# Tuning an antibody against the C10orf53 homolog

The target is the UPF0728 protein C10orf53 homolog from jawed vertebrates: MPQAALVTIRYGPYESCGVVDHRTSRLQGLQAMLEANGHHCILEQFLDWNMVEIIVKGESVFTCKITDLDFGGDGKLDPICKAAVKAVNDAY

The starting binder is an antibody Fv: VH: EVQLVQSGAEVKKPGSSVKVSCKASGGNFRDSLVSWVRQAPGQGLEWMGGIVVIADTTNYAQKFQGRVTITADESTSTAYMELSSLRSEDTAVYYCARRSVDPEEPAEYSWGQGTLVTVSS VL: NFMLTQPHSVSESPGKTVTISCTRSSGRIRSYPVYWYQQRPGSAPTTVIYRAIERASGVPDRFSGSIDSSSNSASLTISGLKTEDEADYYCQSTDNNIIYMVFGGGTKLTVL

Predicted complex (target, then binder):
Amino acid sequence: MPQAALVTIRYGPYESCGVVDHRTSRLQGLQAMLEANGHHCILEQFLDWNMVEIIVKGESVFTCKITDLDFGGDGKLDPICKAAVKAVNDAY
Amino acid sequence: EVQLVQSGAEVKKPGSSVKVSCKASGGNFRDSLVSWVRQAPGQGLEWMGGIVVIADTTNYAQKFQGRVTITADESTSTAYMELSSLRSEDTAVYYCARRSVDPEEPAEYSWGQGTLVTVSS
Amino acid sequence: NFMLTQPHSVSESPGKTVTISCTRSSGRIRSYPVYWYQQRPGSAPTTVIYRAIERASGVPDRFSGSIDSSSNSASLTISGLKTEDEADYYCQSTDNNIIYMVFGGGTKLTVL
Repeated sequence: MPQAALVTIRYGPYESCGVVDHRTSRLQGLQAMLEANGHHCILEQFLDWNMVEIIVKGESVFTCKITDLDFGGDGKLDPICKAAVKAVNDAY
Repeated sequence: EVQLVQSGAEVKKPGSSVKVSCKASGGNFRDSLVSWVRQAPGQGLEWMGGIVVIADTTNYAQKFQGRVTITADESTSTAYMELSSLRSEDTAVYYCARRSVDPEEPAEYSWGQGTLVTVSS
Repeated sequence: NFMLTQPHSVSESPGKTVTISCTRSSGRIRSYPVYWYQQRPGSAPTTVIYRAIERASGVPDRFSGSIDSSSNSASLTISGLKTEDEADYYCQSTDNNIIYMVFGGGTKLTVL
């Protein structure tokens, strides 16, 4: 098989309970959906507040707000995760 | 703390190849982004390429595309850089540097001690 | 494709403060990680700052990093200068491809 493609998920900080921090709990579904579709996911912090950006082969293919993603789970019922997976698959 | 130990200095003839190793200890090697950076005498740092080990994904500087191959062996926690068709201007100290891609780990780079490669006739 | 520009050299007296700049030619500097490395003569580089502002393990708190979005630059600030701080300093950043690295040309710090 050819070398597996790398999917980079860049995520910004957001405020929860008065604390601004980088958090990954809302990214779990997105990671699960992308990995179930055969992609290797890497998480990278960036400074863009409340943003998620998905990079494939150096290109930004999808963005959303991290607070719009569901907490945890496998992402199958999250329409944003479905849209993200489609965008990643279409970029190949 | 991650430590990187590189293979010893090499003297090579023009037209030959060199393969430098970089053995990591500490940390989780699968979670590594390993980069190769060289420094010619009196010069600055020059990126050659790198590998994300878990994805087996490489990227090379355009200047070295076609001459450099970067690989990783998870069983020995060792990354390799092979540079072919050596010329005198390839004389440099070759460094490996590694950071974690695990979001729960600090993303600071650890550096190897460097490997002097001298290309002379 | 972008460049990082640093001053060639800076100097300052022991105990004083110095700031080394790193200006990005295209793309927003705040959008990508910035690293600072120290290299003493004859030695391998060591990481001082990662993610623009985070001190690496063991680095004294007199080293700090910052971003100025209006000038599209990062800075390394060293307060309470010591003679042991005399070294070459490199900034480094990337783009959307996290494997890619661009180094600044390096800054020679002299402590007089």

Antibody residues carry H: (heavy) or L: (light), target residues have no prefix, and numbering is sequential along each chain. All structures and outcomes here are computed, not measured.

The site spans target strands and neighboring loops. The heavy chain covers Leu6, His40, Ile42 and Leu43 and pairs H:Arg99 with Glu44. The light chain meets Arg10, Glu44, Gln45, Leu47, Asp48, Ile55 and Gly58. Each trial mutates the working design, the best so far.

## Trial 1

Carrying L:S31G + L:R51S, the binder is predicted to be severely impaired. In CDR-L1, L:Ser31 hydrogen-bonds to Arg10 through its backbone, while L:Arg51 in CDR-L2 rests against Gln45. Glycine may loosen the loop and serine has less reach, but the variant cannot be placed reliably.

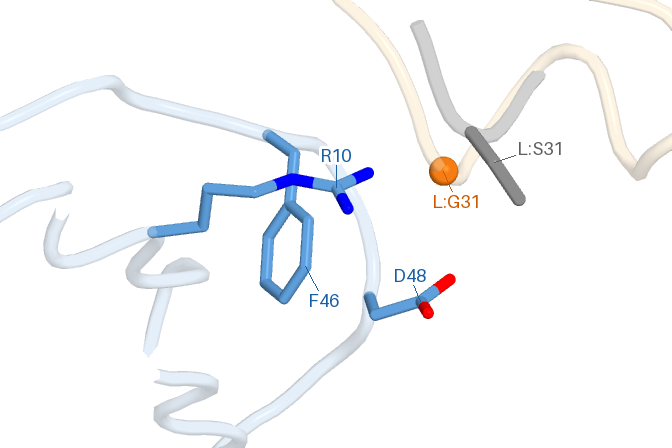
L:S31G near Arg10, Phe46 and Asp48, with the old side chain gray, the new orange and target residues blue. These views use one predicted model apiece and draw its polar contacts as dashes; the text goes by what most predictions agree on, which may be fewer bonds.

## Trial 2

L:R30V + L:I98Q produces much looser predicted binding. Valine cannot keep the salt bridge from L:Arg30 to Asp48, and glutamine makes a CDR-L3 contact with Glu44 polar. With no dependable complex to inspect, either could be responsible.

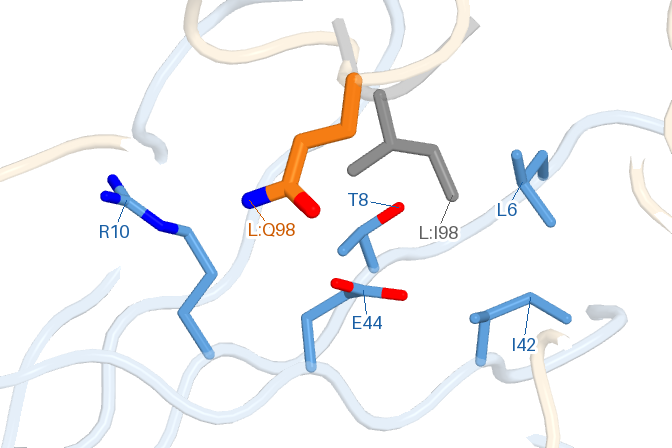
L:I98Q, overlaid on the earlier pose, near Ile42 and Glu44.

## Trial 3

With H:V52W + L:R51L, modelled association is strongly disfavored. H:Val52 in CDR-H2 sits against Leu6, where tryptophan may be too bulky, and leucine offers polar Gln45 no hydrogen-bonding partner. The variant's placement is uncertain.

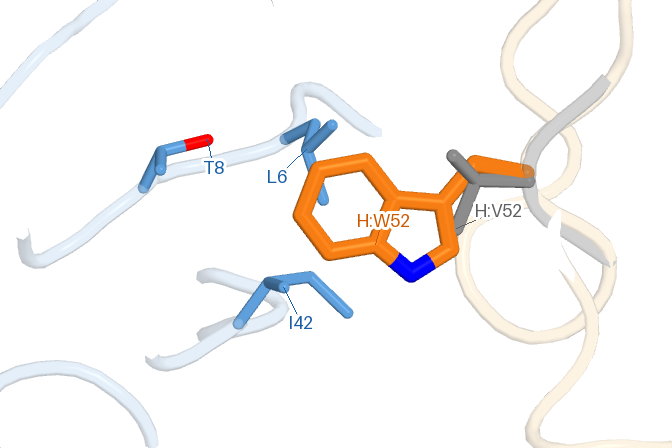
H:V52W, overlaid on the earlier pose, near Leu6, Thr8 and Ile42.

## Trial 4

If H:R99K + L:R28Y + L:S31Q + L:R51Q is applied, binding is expected to fall sharply. The arginines bridging to Glu44 (H:Arg99) and Asp48 (L:Arg28) are both replaced. Lysine keeps the charge with different geometry and tyrosine drops it, which may explain why no clear binding mode emerges.

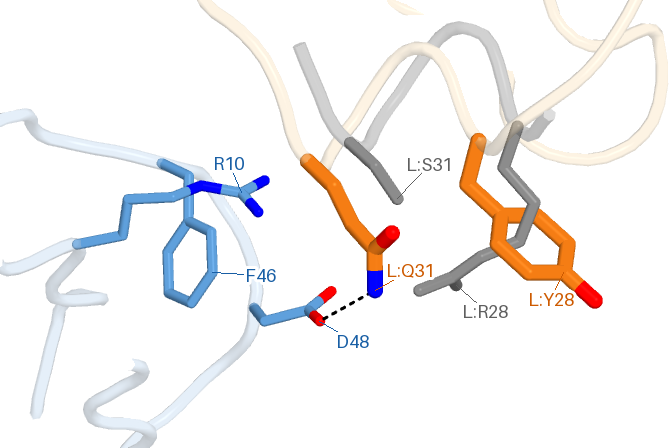
L:S31Q and L:R28Y near Arg10, Phe46 and Asp48.

## Trial 5

Carrying H:V52A + H:P103E + H:Y109P + L:S31R, the binder is essentially unchanged in predicted binding. L:Arg31 trades the Arg10 bond for salt bridges to Asp48 and Glu53, and H:Glu103 still meets Leu43. However, H:Ala52 only grazes Leu6, and L:Ile98 leaves Glu44. Gains and losses may cancel, and the starting design stays.

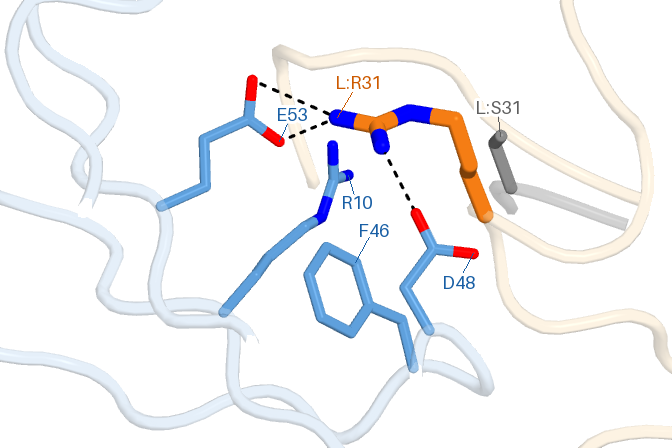
L:S31R near Arg10, Asp48 and Glu53.

## Trial 6

H:V101I + L:I98S produces far weaker computed binding. H:Val101 in CDR-H3 lies against Ile42, where an extra methyl group might crowd, while serine removes most of the bulk facing Glu44. No trustworthy structure separates these possibilities.

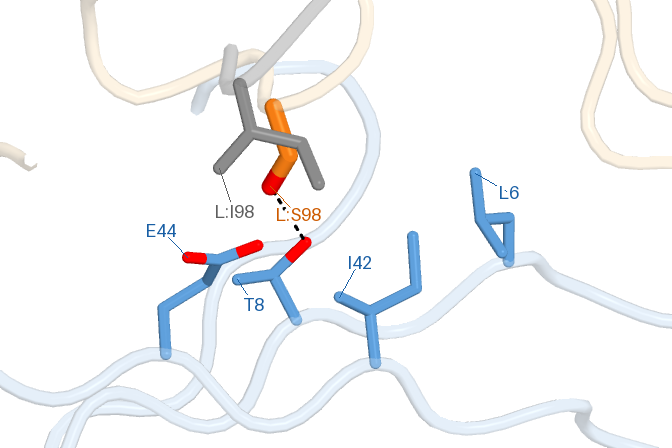
L:I98S near Ile42 and Glu44.

## Trial 7

With H:D56L + H:R99H + L:S31E + L:N97Q, predicted association is heavily disfavored. Mostly neutral histidine probably forfeits the Glu44 salt bridge, and L:Glu31 could repel Asp48. The other mutated positions start with little or no target contact, and the new arrangement is unresolved.

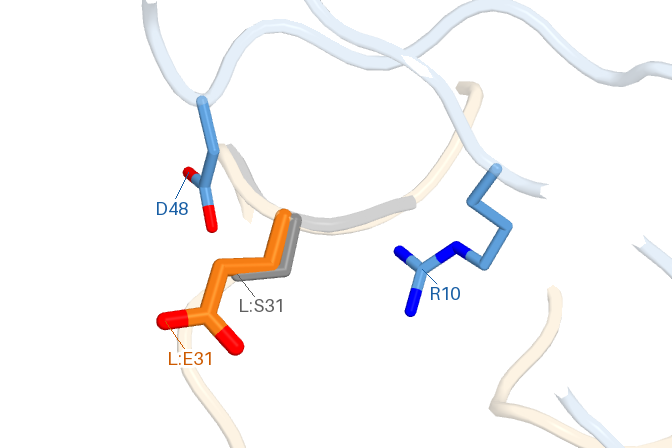
L:S31E, overlaid on the earlier pose, near Arg10 and Asp48.

## Trial 8

If H:V101G + L:I98L is applied, predicted binding drops steeply. Glycine removes the side chain covering Ile42, and leucine shifts the branching beside Glu44. Again there is no reliable complex, but together with trial 6 this suggests that shape matters at one or both positions.

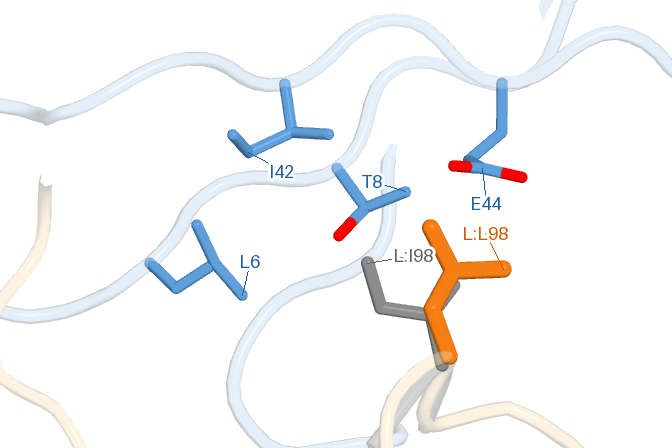
L:I98L, overlaid on the earlier pose, near Ile42 and Glu44.

## Trial 9

Carrying H:I54L + H:D102T, the binder improves in predicted binding and becomes the working design. H:Leu54 settles against His40 and Ile42, which isoleucine only brushes. L:Arg51 gains a hydrogen bond to Gln45, and L:Ile98 shifts from Glu44 to Ile42. Closer nonpolar packing may help, as may H:Thr102 indirectly, although it makes no lasting contact.

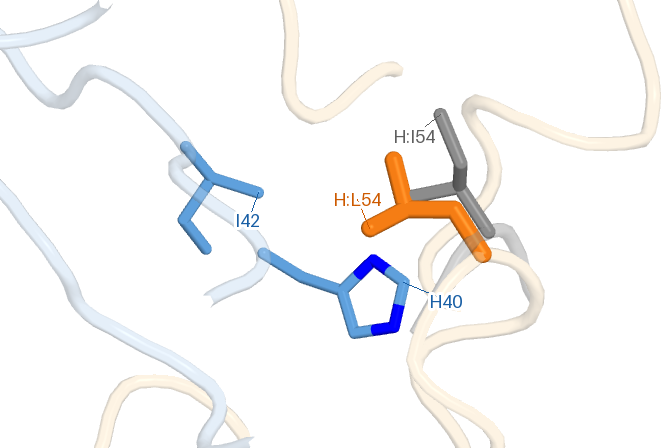
H:I54L beside His40 and Ile42.

## Trial 10

L:P33L + L:R51Q produces looser modelled binding than the new working design. L:Leu33 merely skims Glu44, Gln45 and Phe46, while the shorter L:Gln51 loses its hold on Gln45. The salt bridge from L:Arg30 to Asp48 also disappears, plausibly adding to the cost.

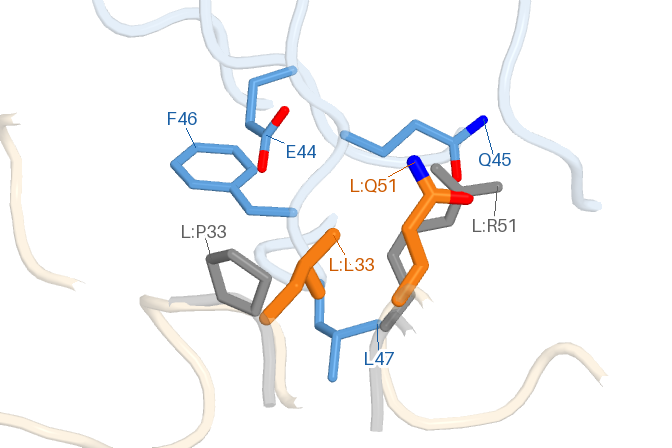
L:P33L and L:R51Q near Glu44, Gln45 and Phe46.

## Trial 11

With H:P103D + L:P33L, predicted association is on par with the working design, which stays. In CDR-H3, H:Asp103 keeps the Leu43 contact and hydrogen-bonds to Thr24, while L:Leu33 presses against Glu44. Losing the bond from L:Asn96 to Arg10 may offset these gains.

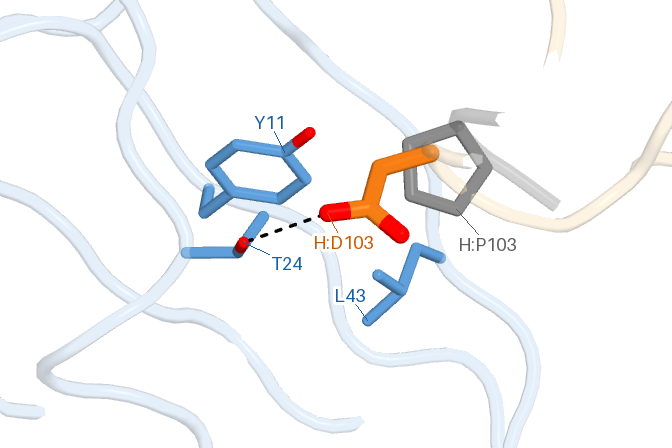
H:P103D near Tyr11, Thr24 and Leu43.

## Trial 12

If L:R28Q + L:R51Q is applied, binding is expected to go down. The neutral glutamines give up the Asp48 salt bridge and the Gln45 hydrogen bond, respectively. A new backbone bond between H:Val101 and Leu43 apparently cannot compensate.

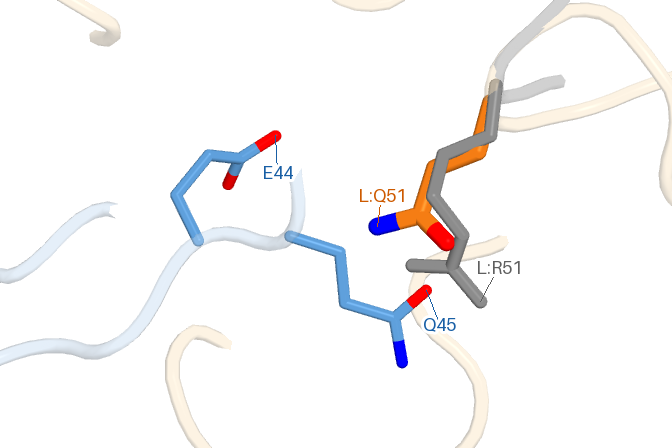
L:R51Q beside Glu44 and Gln45.

## Trial 13

Carrying H:P103D + L:R51Q, the binder improves in computed binding, and both mutations are kept. Aspartate accepts a hydrogen bond from Thr24, which proline's ring cannot do. H:Val101 pairs with the Leu43 backbone and L:Pro33 meets Glu44, although L:Gln51 hardly reaches Gln45. Because L:R51Q also appears in weaker variants, aspartate is the likelier contributor.

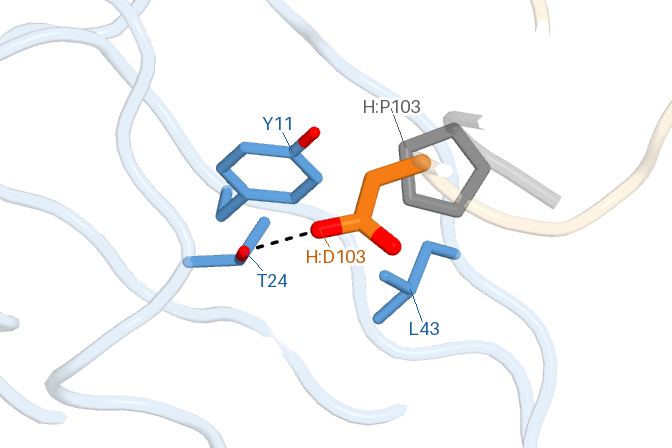
H:P103D with Tyr11, Thr24 and Leu43.

## Trial 14

H:D103P + H:E108S produces much looser predicted binding. Proline still touches Thr24 and Leu43, but the hydrogen bond is gone and L:Pro33 slips off Glu44. This supports a role for aspartate, though the mutation at H:Glu108, which has no stable target contact, could matter indirectly.

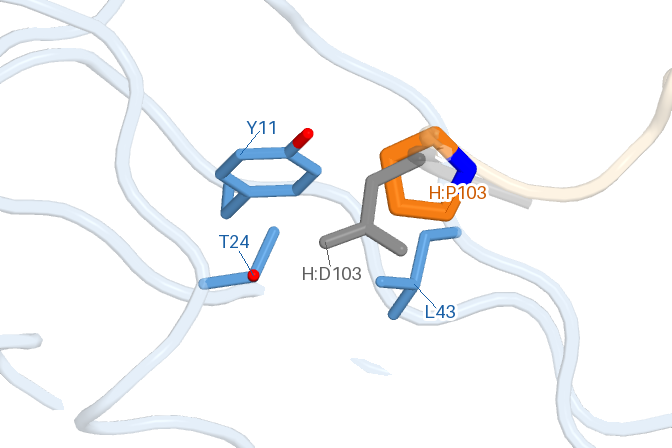
H:D103P near Tyr11, Thr24 and Leu43.

## Trial 15

With H:L54I + L:P33L + L:A52G + L:Y100N, modelled association is favored, and all four enter the working design. L:Leu33 lies across Gln45, Phe46 and Leu47, and L:Arg30 gains a backbone bond with Leu47. H:Ile54 keeps only its His40 packing, while H:Val52 picks up Ile42.

Since L:P33L brings no net gain in trials 10 and 11, its fit seems to depend on context. L:Gly52 and L:Asn100 make no persistent target contact but may help seat it.

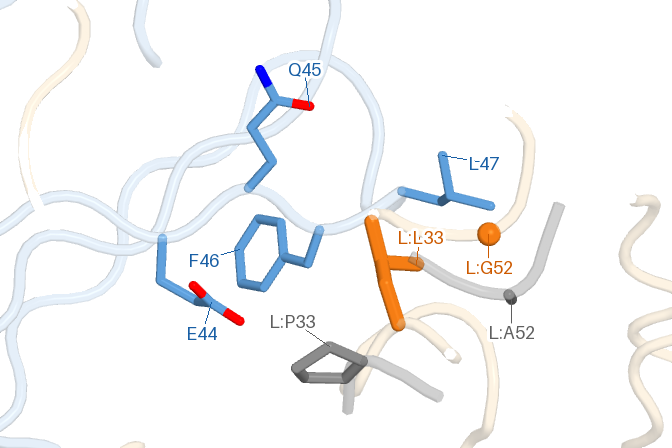
L:P33L and L:A52G near Gln45, Phe46 and Leu47.

## Trial 16

If H:T57P + L:Y32H is applied, predicted binding goes down. H:Pro57 retains the Leu6 contact, but H:Ala55 loses Leu6 and H:Val52 loses Ile42, suggesting that proline distorts CDR-H2. The smaller L:His32 also surrenders most of tyrosine's contact with Arg10.

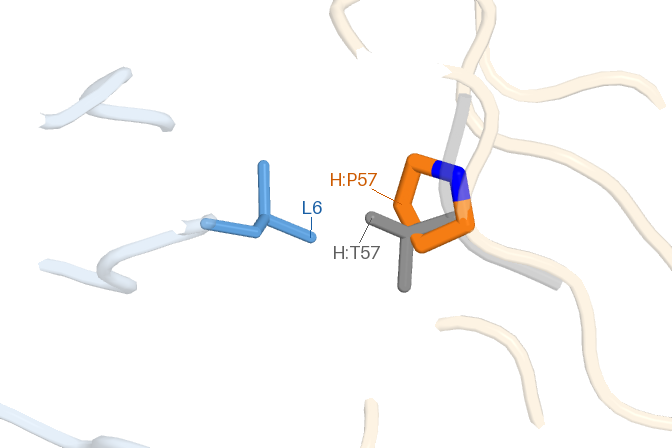
H:T57P beside Leu6.

## Trial 17

Carrying H:S100A + L:Y32H, the binder is about unchanged in predicted binding, and neither mutation is kept. H:Ala100, like serine, stays off the target, and histidine again only grazes Arg10. That seems tolerable, pointing to proline as the likelier problem in trial 16.

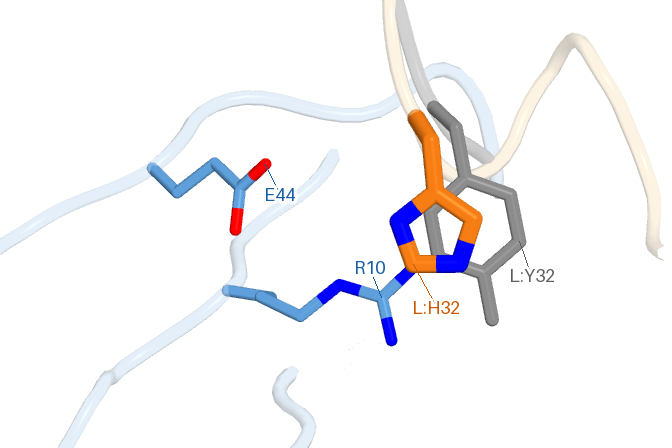
L:Y32H near Arg10 and Glu44.

## Trial 18

H:D103P + L:S31R + L:L33P + L:Q51R produces looser computed binding. L:Arg31 bridges to Asp48 and Glu53 but sits near the similarly charged Arg10, and L:Arg51 regains Gln45. Meanwhile the Thr24 bond, the Leu43 backbone pairing and leucine's broad packing all vanish, apparently outweighing the new salt bridges.

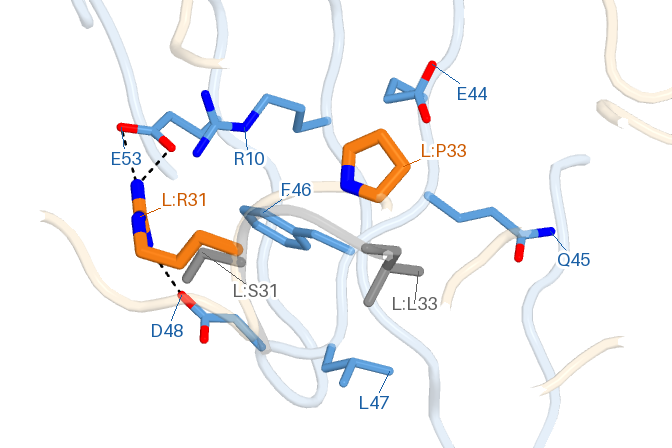
L:S31R and L:L33P near Arg10, Glu44, Phe46, Asp48 and Glu53.

## The final design

The best design comes from trial 15 and is predicted to bind far better than the start. It carries H:D102T + H:P103D + L:P33L + L:R51Q + L:A52G + L:Y100N, with H:Ile54 restored.

Its sequence is: VH: EVQLVQSGAEVKKPGSSVKVSCKASGGNFRDSLVSWVRQAPGQGLEWMGGIVVIADTTNYAQKFQGRVTITADESTSTAYMELSSLRSEDTAVYYCARRSVTDEEPAEYSWGQGTLVTVSS VL: NFMLTQPHSVSESPGKTVTISCTRSSGRIRSYLVYWYQQRPGSAPTTVIYQGIERASGVPDRFSGSIDSSSNSASLTISGLKTEDEADYYCQSTDNNIINMVFGGGTKLTVL

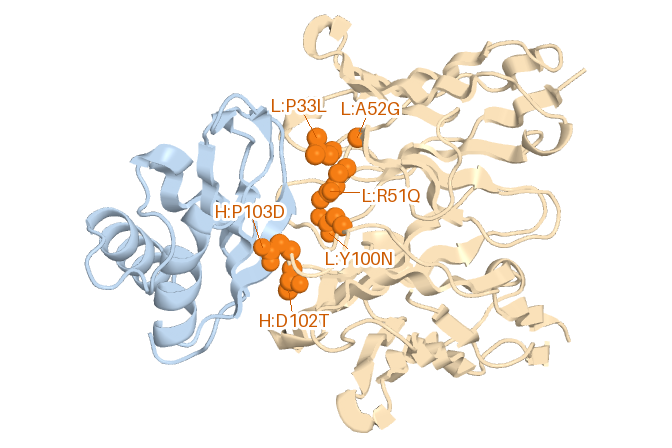
The final complex, with the target pale blue, the binder pale orange and side chains that differ from the start as orange spheres.

## What this target wants

The predictions favor compact nonpolar side chains over Leu6, His40 and Ile42, supplied by H:Val52, H:Ile54, H:Ala55, H:Val101 and L:Ile98. They favor positive partners for the acidic residues: H:Arg99 for Glu44, and L:Arg28 and L:Arg30 for Asp48. The preferred interface also has H:Asp103 hydrogen-bonding to Thr24, L:Ser31 and L:Asn96 bonding to Arg10 and, given suitable neighbors, L:Leu33 covering Gln45 through Leu47.

Because the mutations come in groups, the cautions are inferences. The predictions argue against replacing those arginines, reshaping H:Val101 and L:Ile98 together, putting tryptophan in place of H:Val52, or substituting proline for H:Thr57 or H:Asp103. Extra salt bridges bring no predicted gain here when existing packing and hydrogen bonds are lost alongside them.